User: The target is a dinitrogenase iron-molybdenum cofactor biosynthesis protein from Desulfovibrionales.

Target sequence: MKVAIPTVGTRVDEHFGHARTFTIFALNDANEVIEEETFFPPSGCGCKSTVGVTMQAKGVSIMLAGNIGQGAINKMAEHGITVIRGCEGEIRDVLTRWTNGEIKDQNILCNHEGCTH

Starting minibinder: GLFRELIRLAEEIIRNPSERRRVVRELKRMLRRMRRYRRRNERRLSEDQEFLIDIIIDAFESAIWWAERGRERRLRRAVRILIRYIRRLEEQ

Predicted starting complex, target first:
């Protein structure tokens, strides 16, 4: 299973629309990271379609994103990619919380009031 | 013009984000105006301008999502992205 995260440095990019880096994690059946890859989309173009095509070709099925519009979510879905929006913080922490079921695909963040962060 | 008015409306939302229905209604109205602008100018927009508009529309959609859920900190963040990129578009 492969999960993509829009990334700045080691953290989730706050806004998908201008993301210049994506980190792609391959997970085994025990939810351990077995491969990590960086993807750099072309800048200055209508890259939602390019990102979707490329991520689909790489076998990505899940995206853990920060701010992202419904149009971009729909475009990713056309390529078989389910988006969880509202993620923030260190990408490895976000990935771990997601694999533990602490982040829902209804885009309700674990870091709402009352969640341990 | 349109861009200055959108910026003023966005700044008011940052100052007064609390009434969910009003904020959502205003953001949807503003988004419709931006989409209309794109349609009316389709033949004249450069590739760079189209990219800026894509970011702005994405940020409007995100802001509406957070406003509907009462997430004021996240709403303000999305609206600041709107303002930044509308200013960039205006400079074109």
């Amino acid at each position: 299973m492969k999960v993509a995260i829009p990334t700045v440095g080691t953290r989730v990019d706050e806004h998908f629309g201008h993301a210049r880096t994506f980190t792609i994690f391959a997970l085994n059946d025990a939810n351990e990271v077995i491969e990590e890859e960086t993807f750099f989309p072309p800048s200055g173009c209508g890259c939602k379609s390019t990102v979707g095509v490329t991520m689909q070709a790489k076998g990505v099925s899940i995206m853990l994103a920060g701010n992202i519009g419904q149009g971009a979510i729909n475009k990713m879905a056309e390529h078989g990619i389910t988006v969880i929006r509202g993620c923030e913080g260190e990408i490895r922490d976000v990935l771990t919380r997601w694999t533990n079921g602490e982040i829902k695909d209804q885009n309700i963040l674990c870091n709402h009031e009352g969640c341990t962060h | 013009g349109l861009f200055r008015e959108l910026i003023r409306l966005a700044e008011e939302i940052i100052r007064n984000p609390s009434e969910r229905r009003r904020v959502v209604r205003e953001l949807k109205r503003m988004l419709r105006r931006m989409r209309r602008y794109r349609r009316r100018n389709e033949r004249r927009l450069s590739e760079d301008q189209e990219f800026l508009i894509d970011i702005i529309i994405d940020a409007f959609e995100s802001a509406i999502w957070w406003a509907e859920r009462g997430r004021e900190r996240r709403l303000r963040r999305a609206v600041r992205i709107l303002i930044r990129y509308i200013r960039r578009l205006e400079e074109q």

Every structure and every effect on binding here is a computational model's judgment of the interface, not a measurement.

The first mutant carries E47H and E61D. Binder Glu47 has no steady partner, while Glu61 rests on target Gly69 and hydrogen-bonds to the backbone of Gln70 and Gly71. What happens?

Model: The pair is predicted to weaken binding, so the starting design remains the template, the best so far. No reliable pose emerges. Aspartate keeps the charge but may be too short to reach that backbone, though E47H could also contribute.

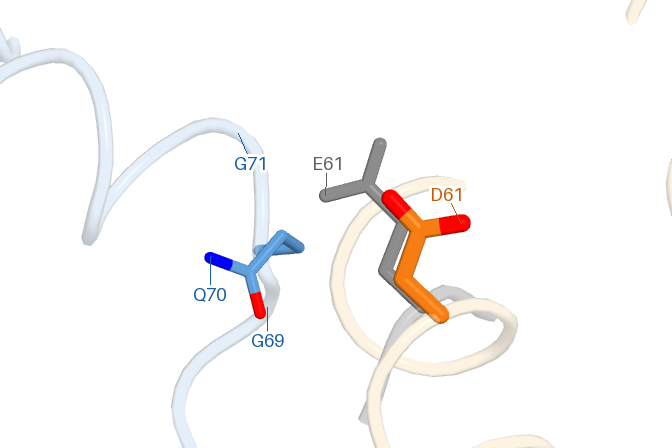
E61D beside target Gly69, Gln70 and Gly71, with the old side chain gray, the new one orange and target residues blue. Throughout, dashed lines are the polar contacts of just the one model drawn; the discussion ignores those that don't recur across predictions.

User: What about I55S with E61W? Binder Ile55 lies against target His18, and Glu61 meets the target's Gly69 to Gly71 stretch.

Model: Affinity is expected to fall sharply, and the model cannot place the binder with confidence. Serine probably gives up nonpolar contact, while tryptophan cannot accept backbone hydrogen bonds as a carboxylate does.

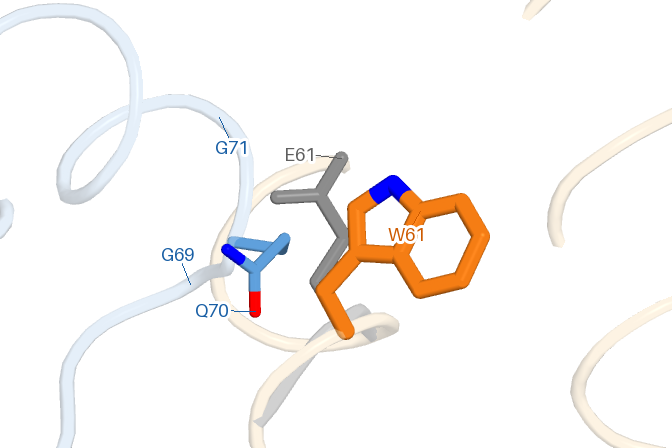
E61W laid onto the template's pose, near target Gly69, Gln70 and Gly71.

User: And S62H with R74Y? Binder Ser62 hydrogen-bonds to target Asn67. Binder Arg74 touches target Gly86, bonds to its backbone and forms a salt bridge with Glu88.

Model: By the model, this mutant is far less likely to bind, and its pose is uncertain. Histidine may crowd a spot suited to a small residue, and tyrosine removes a charge pair, but their effects cannot be separated.

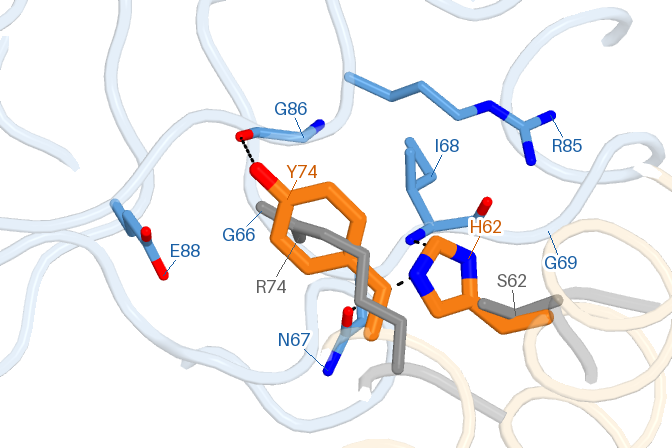
S62H and R74Y among target residues including Asn67, Gly86 and Glu88.

User: Next come E47D and D58N. Binder Glu47 makes no lasting contact. Binder Asp58 touches target His15 and Ile68, with hydrogen bonds to His15 and the Gly69 backbone.

Model: These edits are predicted to weaken binding greatly, leaving no dependable pose. Asparagine is nearly the shape of aspartate, so the charge or hydrogen-bond acceptors at binder position 58 may be what matters.

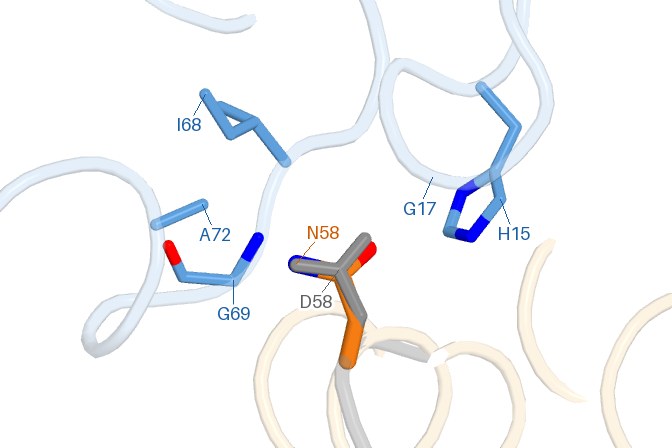
D58N overlaid on the template's pose, near target His15, Ile68 and Gly69.

User: What does I81F do alone? Ile81, on the binder's fourth helix, sits against target His15.

Model: It is expected to enhance affinity, and this mutant becomes the template. Phe81 reaches both His15 and His18 of the target. The pose shifts, and binder Ser62 trades its hydrogen bond with target Asn67 for one with the Ile68 backbone. A broad aromatic ring plausibly covers the histidines better than isoleucine can.

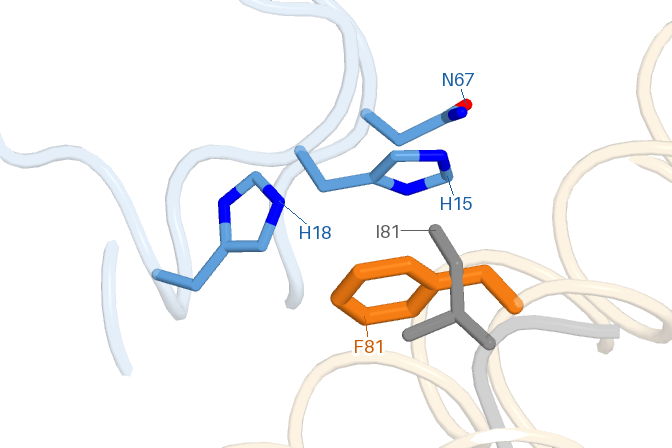
I81F with target His15, His18 and Asn67.

User: How do R71N and R74H fare? Binder Arg71 sits in a loop without a steady partner, and Arg74 holds target Gly86 and Glu88.

Model: Predicted binding is much weaker, so neither is kept. Asn71 stays free, and His74 touches target Gly86 without the backbone bond or salt bridge. Binder Ser62 switches back to target Asn67. The likely cost is that histidine surrenders arginine's interactions and adds no new contact in exchange.

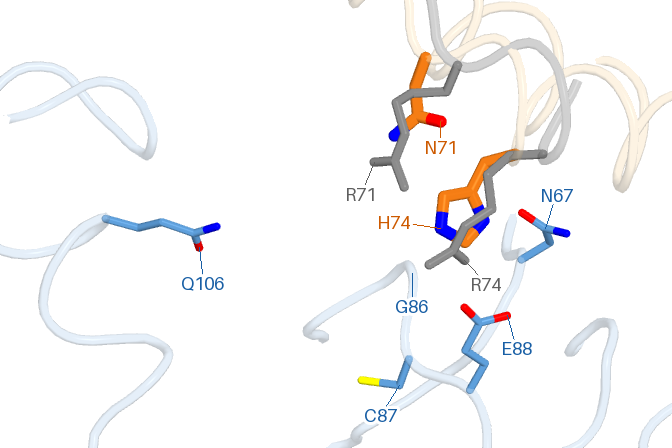
R74H and R71N, with target residues including Asn67, Gly86 and Glu88.

User: What about I55V, trimming the third-helix residue that leans on target His18?

Model: Expected affinity is about the same, and the template stands. Val55 only grazes target Gly17 and His18, and binder Tyr85 loses its contact with His18. The missing carbon apparently contributes little.

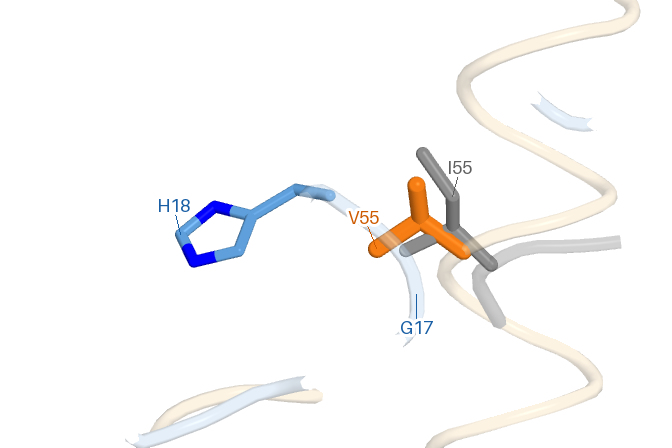
I55V next to target Gly17 and His18.

User: Now R73H with F81R. Binder Arg73 has no stable contact in this template, while Phe81 covers target His15 and His18.

Model: The model rates this mutant much less likely to bind and finds no convincing pose. Putting a flexible, charged chain where a ring lies on the histidines is the likelier cause, though R73H is not cleared.

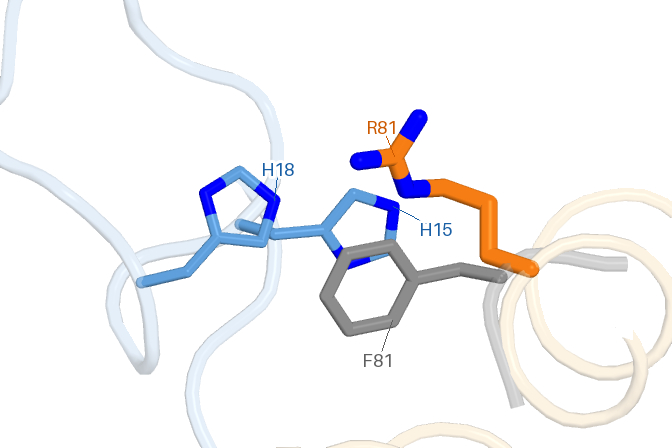
F81R beside target His15 and His18.

User: And F51I with D58T? Binder Phe51 touches target Gly46, and binder Asp58 contacts target Ile68 and bonds to the Gly69 backbone.

Model: A large drop in affinity is expected, with no settled pose. Threonine is branched and neutral, so it probably replaces the carboxylate poorly. Losing the ring at binder position 51 may add to the cost.

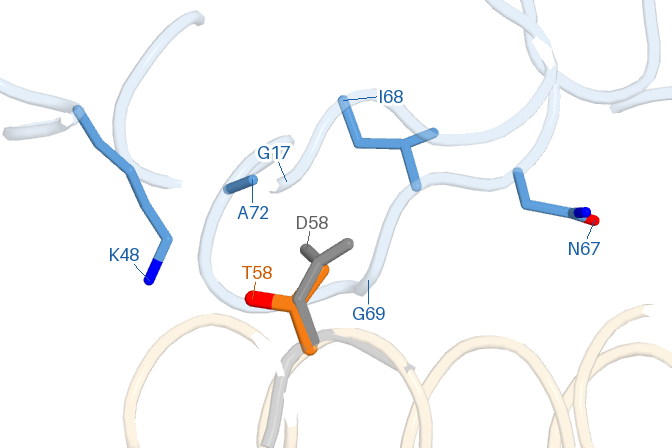
D58T placed on the template's pose, near target Gly17, Ile68 and Gly69.

User: What of F51Y with R77K? Binder Phe51 rests on target Gly46, and binder Arg77 forms salt bridges with target Glu14 and Glu88.

Model: Together they are predicted to strengthen binding, and both enter the template. Tyr51 just brushes target Gly17 and His18, while Lys77 keeps the same salt bridges. These contacts do not explain the gain, and neither edit can claim it alone.

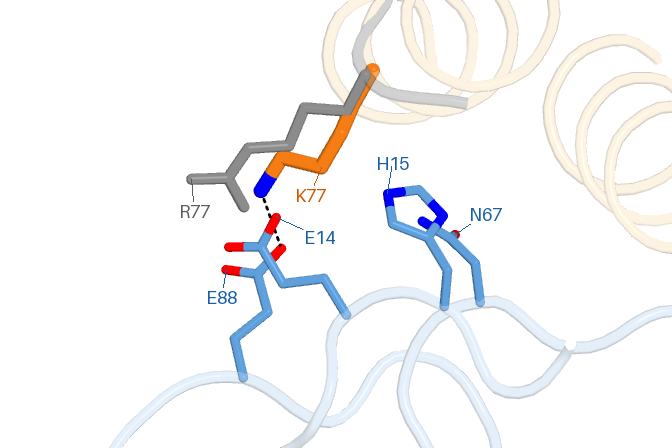
R77K with target Glu14, His15, Asn67 and Glu88.

User: Suppose K77R and F81I restore the original residues there. Binder Lys77 pairs with target Glu14 and Glu88, and binder Phe81 spans target His15 and His18.

Model: That is expected to reduce affinity, so Lys77 and Phe81 stay. Arg77 bridges only to target Glu88, and Ile81 touches target Glu14 and His15 but misses His18. Binder Trp66 gains contact with target Arg85, while binder Asp58 loses target Gly17. The result fits the earlier advantage of a ring at position 81.

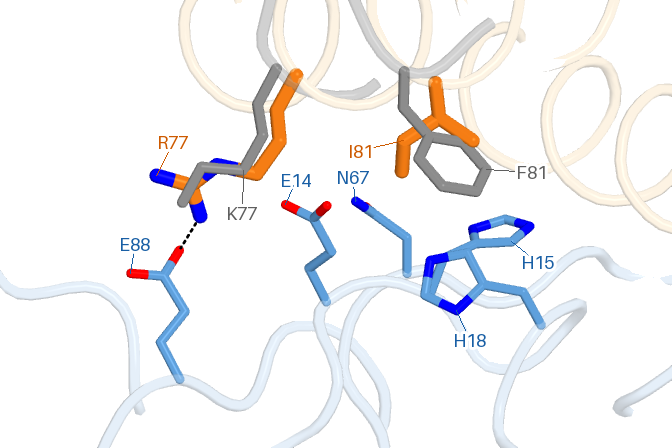
K77R and F81I near target Glu14, His15, His18 and Glu88.

User: How does I55V do on the present template, where binder Ile55 still meets target His18?

Model: Predicted binding is essentially unchanged, and Ile55 is retained. Val55 now sits against target Gly17 and His18, suggesting that either branched, nonpolar side chain serves here.

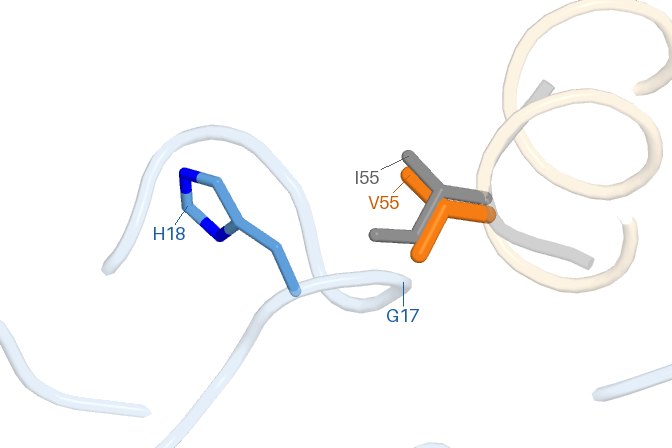
I55V alongside target Gly17 and His18.

User: Next are Y51T and E61L. Binder Tyr51 skims target Gly17 and His18, and binder Glu61 lies on target Gly69 while bonding to the Gln70 and Gly71 backbone.

Model: Binding is far less likely, by the model. Leu61 keeps the Gly69 contact but loses the hydrogen bonds, and binder Asp58 leaves target Ile68. New contacts do appear: binder Thr51 hydrogen-bonds to target Lys48, binder Asp54 forms a salt bridge with it, and binder Asp54 and Ile55 touch target Cys47. They apparently cannot replace a carboxylate at the start of a target helix, where backbone NH groups tend to be exposed.

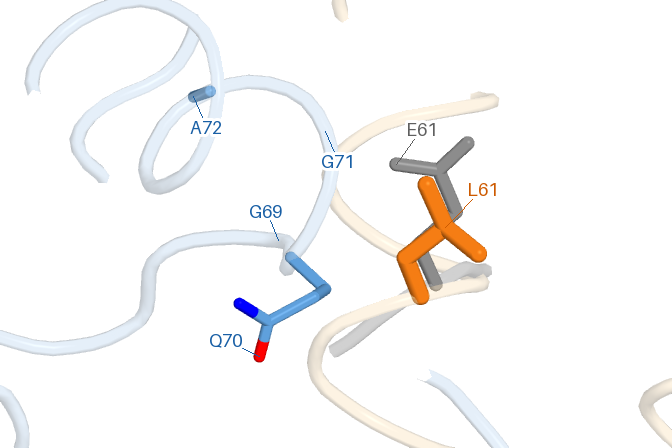
E61L by target Gly69, Gln70, Gly71 and Ala72.

User: What about I55N with W66L? Binder Ile55 contacts target His18, and binder Trp66 hydrogen-bonds to target Asn67 and lies over Gly86.

Model: The pair is predicted to weaken binding severely, and no trustworthy pose results. Asparagine makes a nonpolar contact polar, and leucine lacks tryptophan's flat surface and NH donor. Either could be responsible.

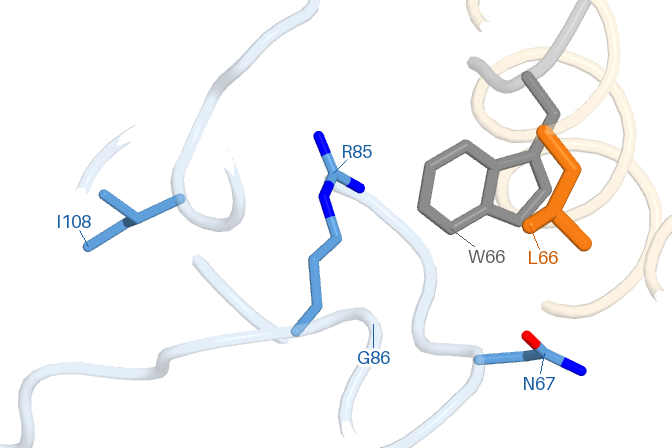
W66L with target Asn67, Arg85, Gly86 and Ile108.

User: And R74K with A78V? Binder Arg74 engages target Gly86 and Glu88, while binder Ala78 scarcely reaches target His15.

Model: The model finds this mutant about as likely to bind, so the template is unchanged. Lys74 keeps the Glu88 salt bridge but loses Gly86, and binder Lys77 lets go of Glu88. Binder Val78 and Ser62 settle against target Asn67, which may offset those losses.

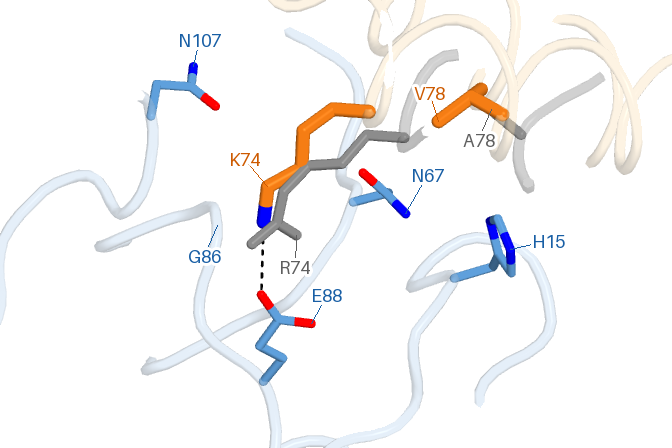
R74K and A78V near target His15, Asn67, Gly86 and Glu88.

User: Now W65F with R74W. Binder Trp65 lies against target Arg85 and Ile108, and binder Arg74 has its Gly86 backbone bond and Glu88 salt bridge.

Model: These edits are expected to enhance affinity, and both join the template. Phe65 keeps target Arg85, while Trp74 spreads across target Gly66, Asn67, Gly86, Glu88 and Asn111. Binder Trp66 picks up Arg85, and binder Tyr85 exchanges packing on target His18 for a hydrogen bond. Broad coverage of these loops may outweigh arginine's polar bonds, although W65F could share the credit.

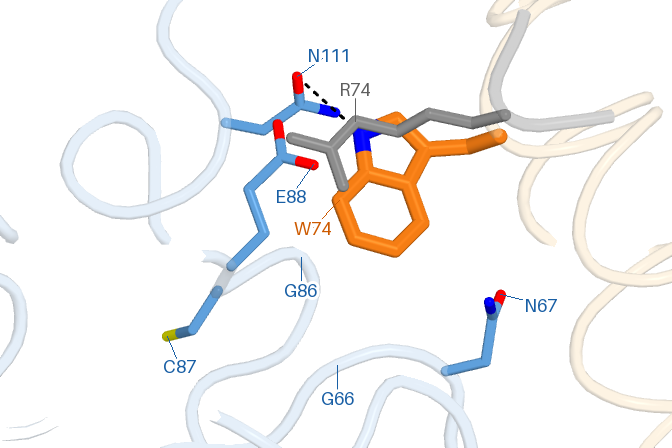
R74W amid target Gly66, Asn67, Gly86, Glu88 and Asn111.

User: What do E50L and R73E do? Binder Glu50 has no regular partner, and binder Arg73 now forms a salt bridge with target Glu88.

Model: They are predicted to weaken binding and are dropped. Neither new residue holds a target contact. Binder Asp58 also loses target Ile68, and binder Lys77 loses target Glu14. Reversing a charge near Glu88 plausibly turns attraction into repulsion.

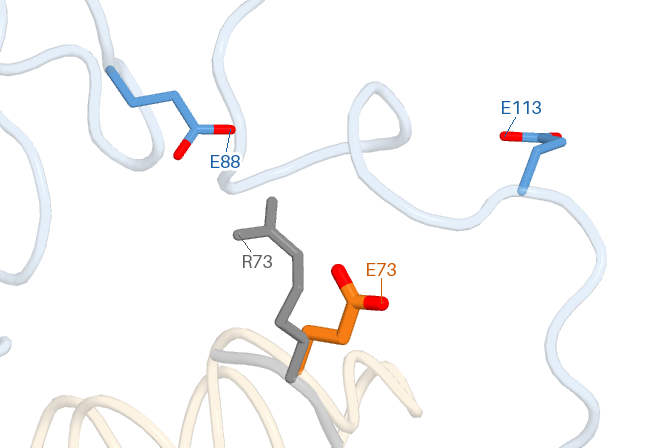
R73E with target Glu88 and Glu113.

User: And D58N with K77A? Binder Asp58 touches target Gly17 and Ile68 and bonds to the Gly17 and Gly69 backbone. Binder Lys77 bridges target Glu14 and Glu88.

Model: Expected affinity falls steeply, and the binder's placement is unresolved. The edits probably disturb the backbone bonds and remove the salt bridges at once, so the template stays.

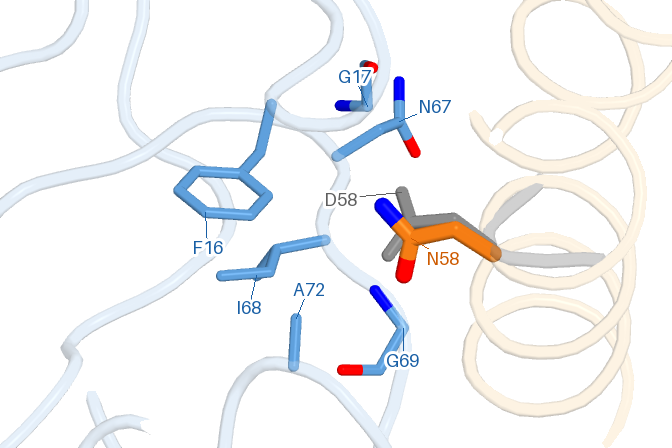
D58N set onto the template's pose, near target Gly17, Ile68 and Gly69.

User: Which design is best overall?

Model: It carries F51Y, W65F, R74W, R77K and I81F. It is predicted to bind far better than the starting design, and its interface is modelled with confidence.

Its sequence: GLFRELIRLAEEIIRNPSERRRVVRELKRMLRRMRRYRRRNERRLSEDQEYLIDIIIDAFESAIFWAERGRERWLRKAVRFLIRYIRRLEEQ

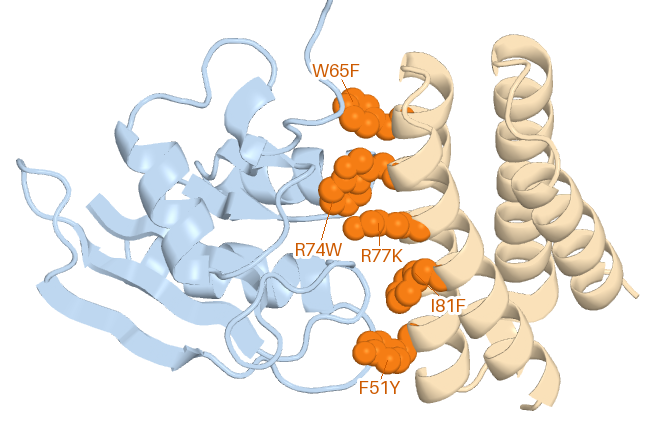
The whole final complex, with the target pale blue, the binder pale orange and side chains that differ from the start as orange spheres.

User: What does this target want from a binder?

Model: On the binder's third helix, the predictions favor carboxylates facing the target's backbone: Asp58 at Gly17 and Gly69, and Glu61 at Gln70 and Gly71. Around them, they favor isoleucine or valine at 55 against target His18, a small Ser62 by target Asn67, and aromatic rings at 65 and 66 over target Arg85 and Gly86.

On the fourth helix, they favor Phe81 across target His15 and His18, the only gain traced to a single edit, with Tyr85 also meeting His18. Trp74 supplies broad loop coverage, while Arg73 and Lys77 offer positive charge to the target's Glu14 and Glu88 patch.

The predictions argue against replacing either carboxylate, putting polar residues at 55 or arginine at 81, shrinking Trp66, placing histidine at 62 or 74, making 73 acidic or removing the charge at 77. All these warnings come from paired edits, so the blame on any one position is an inference.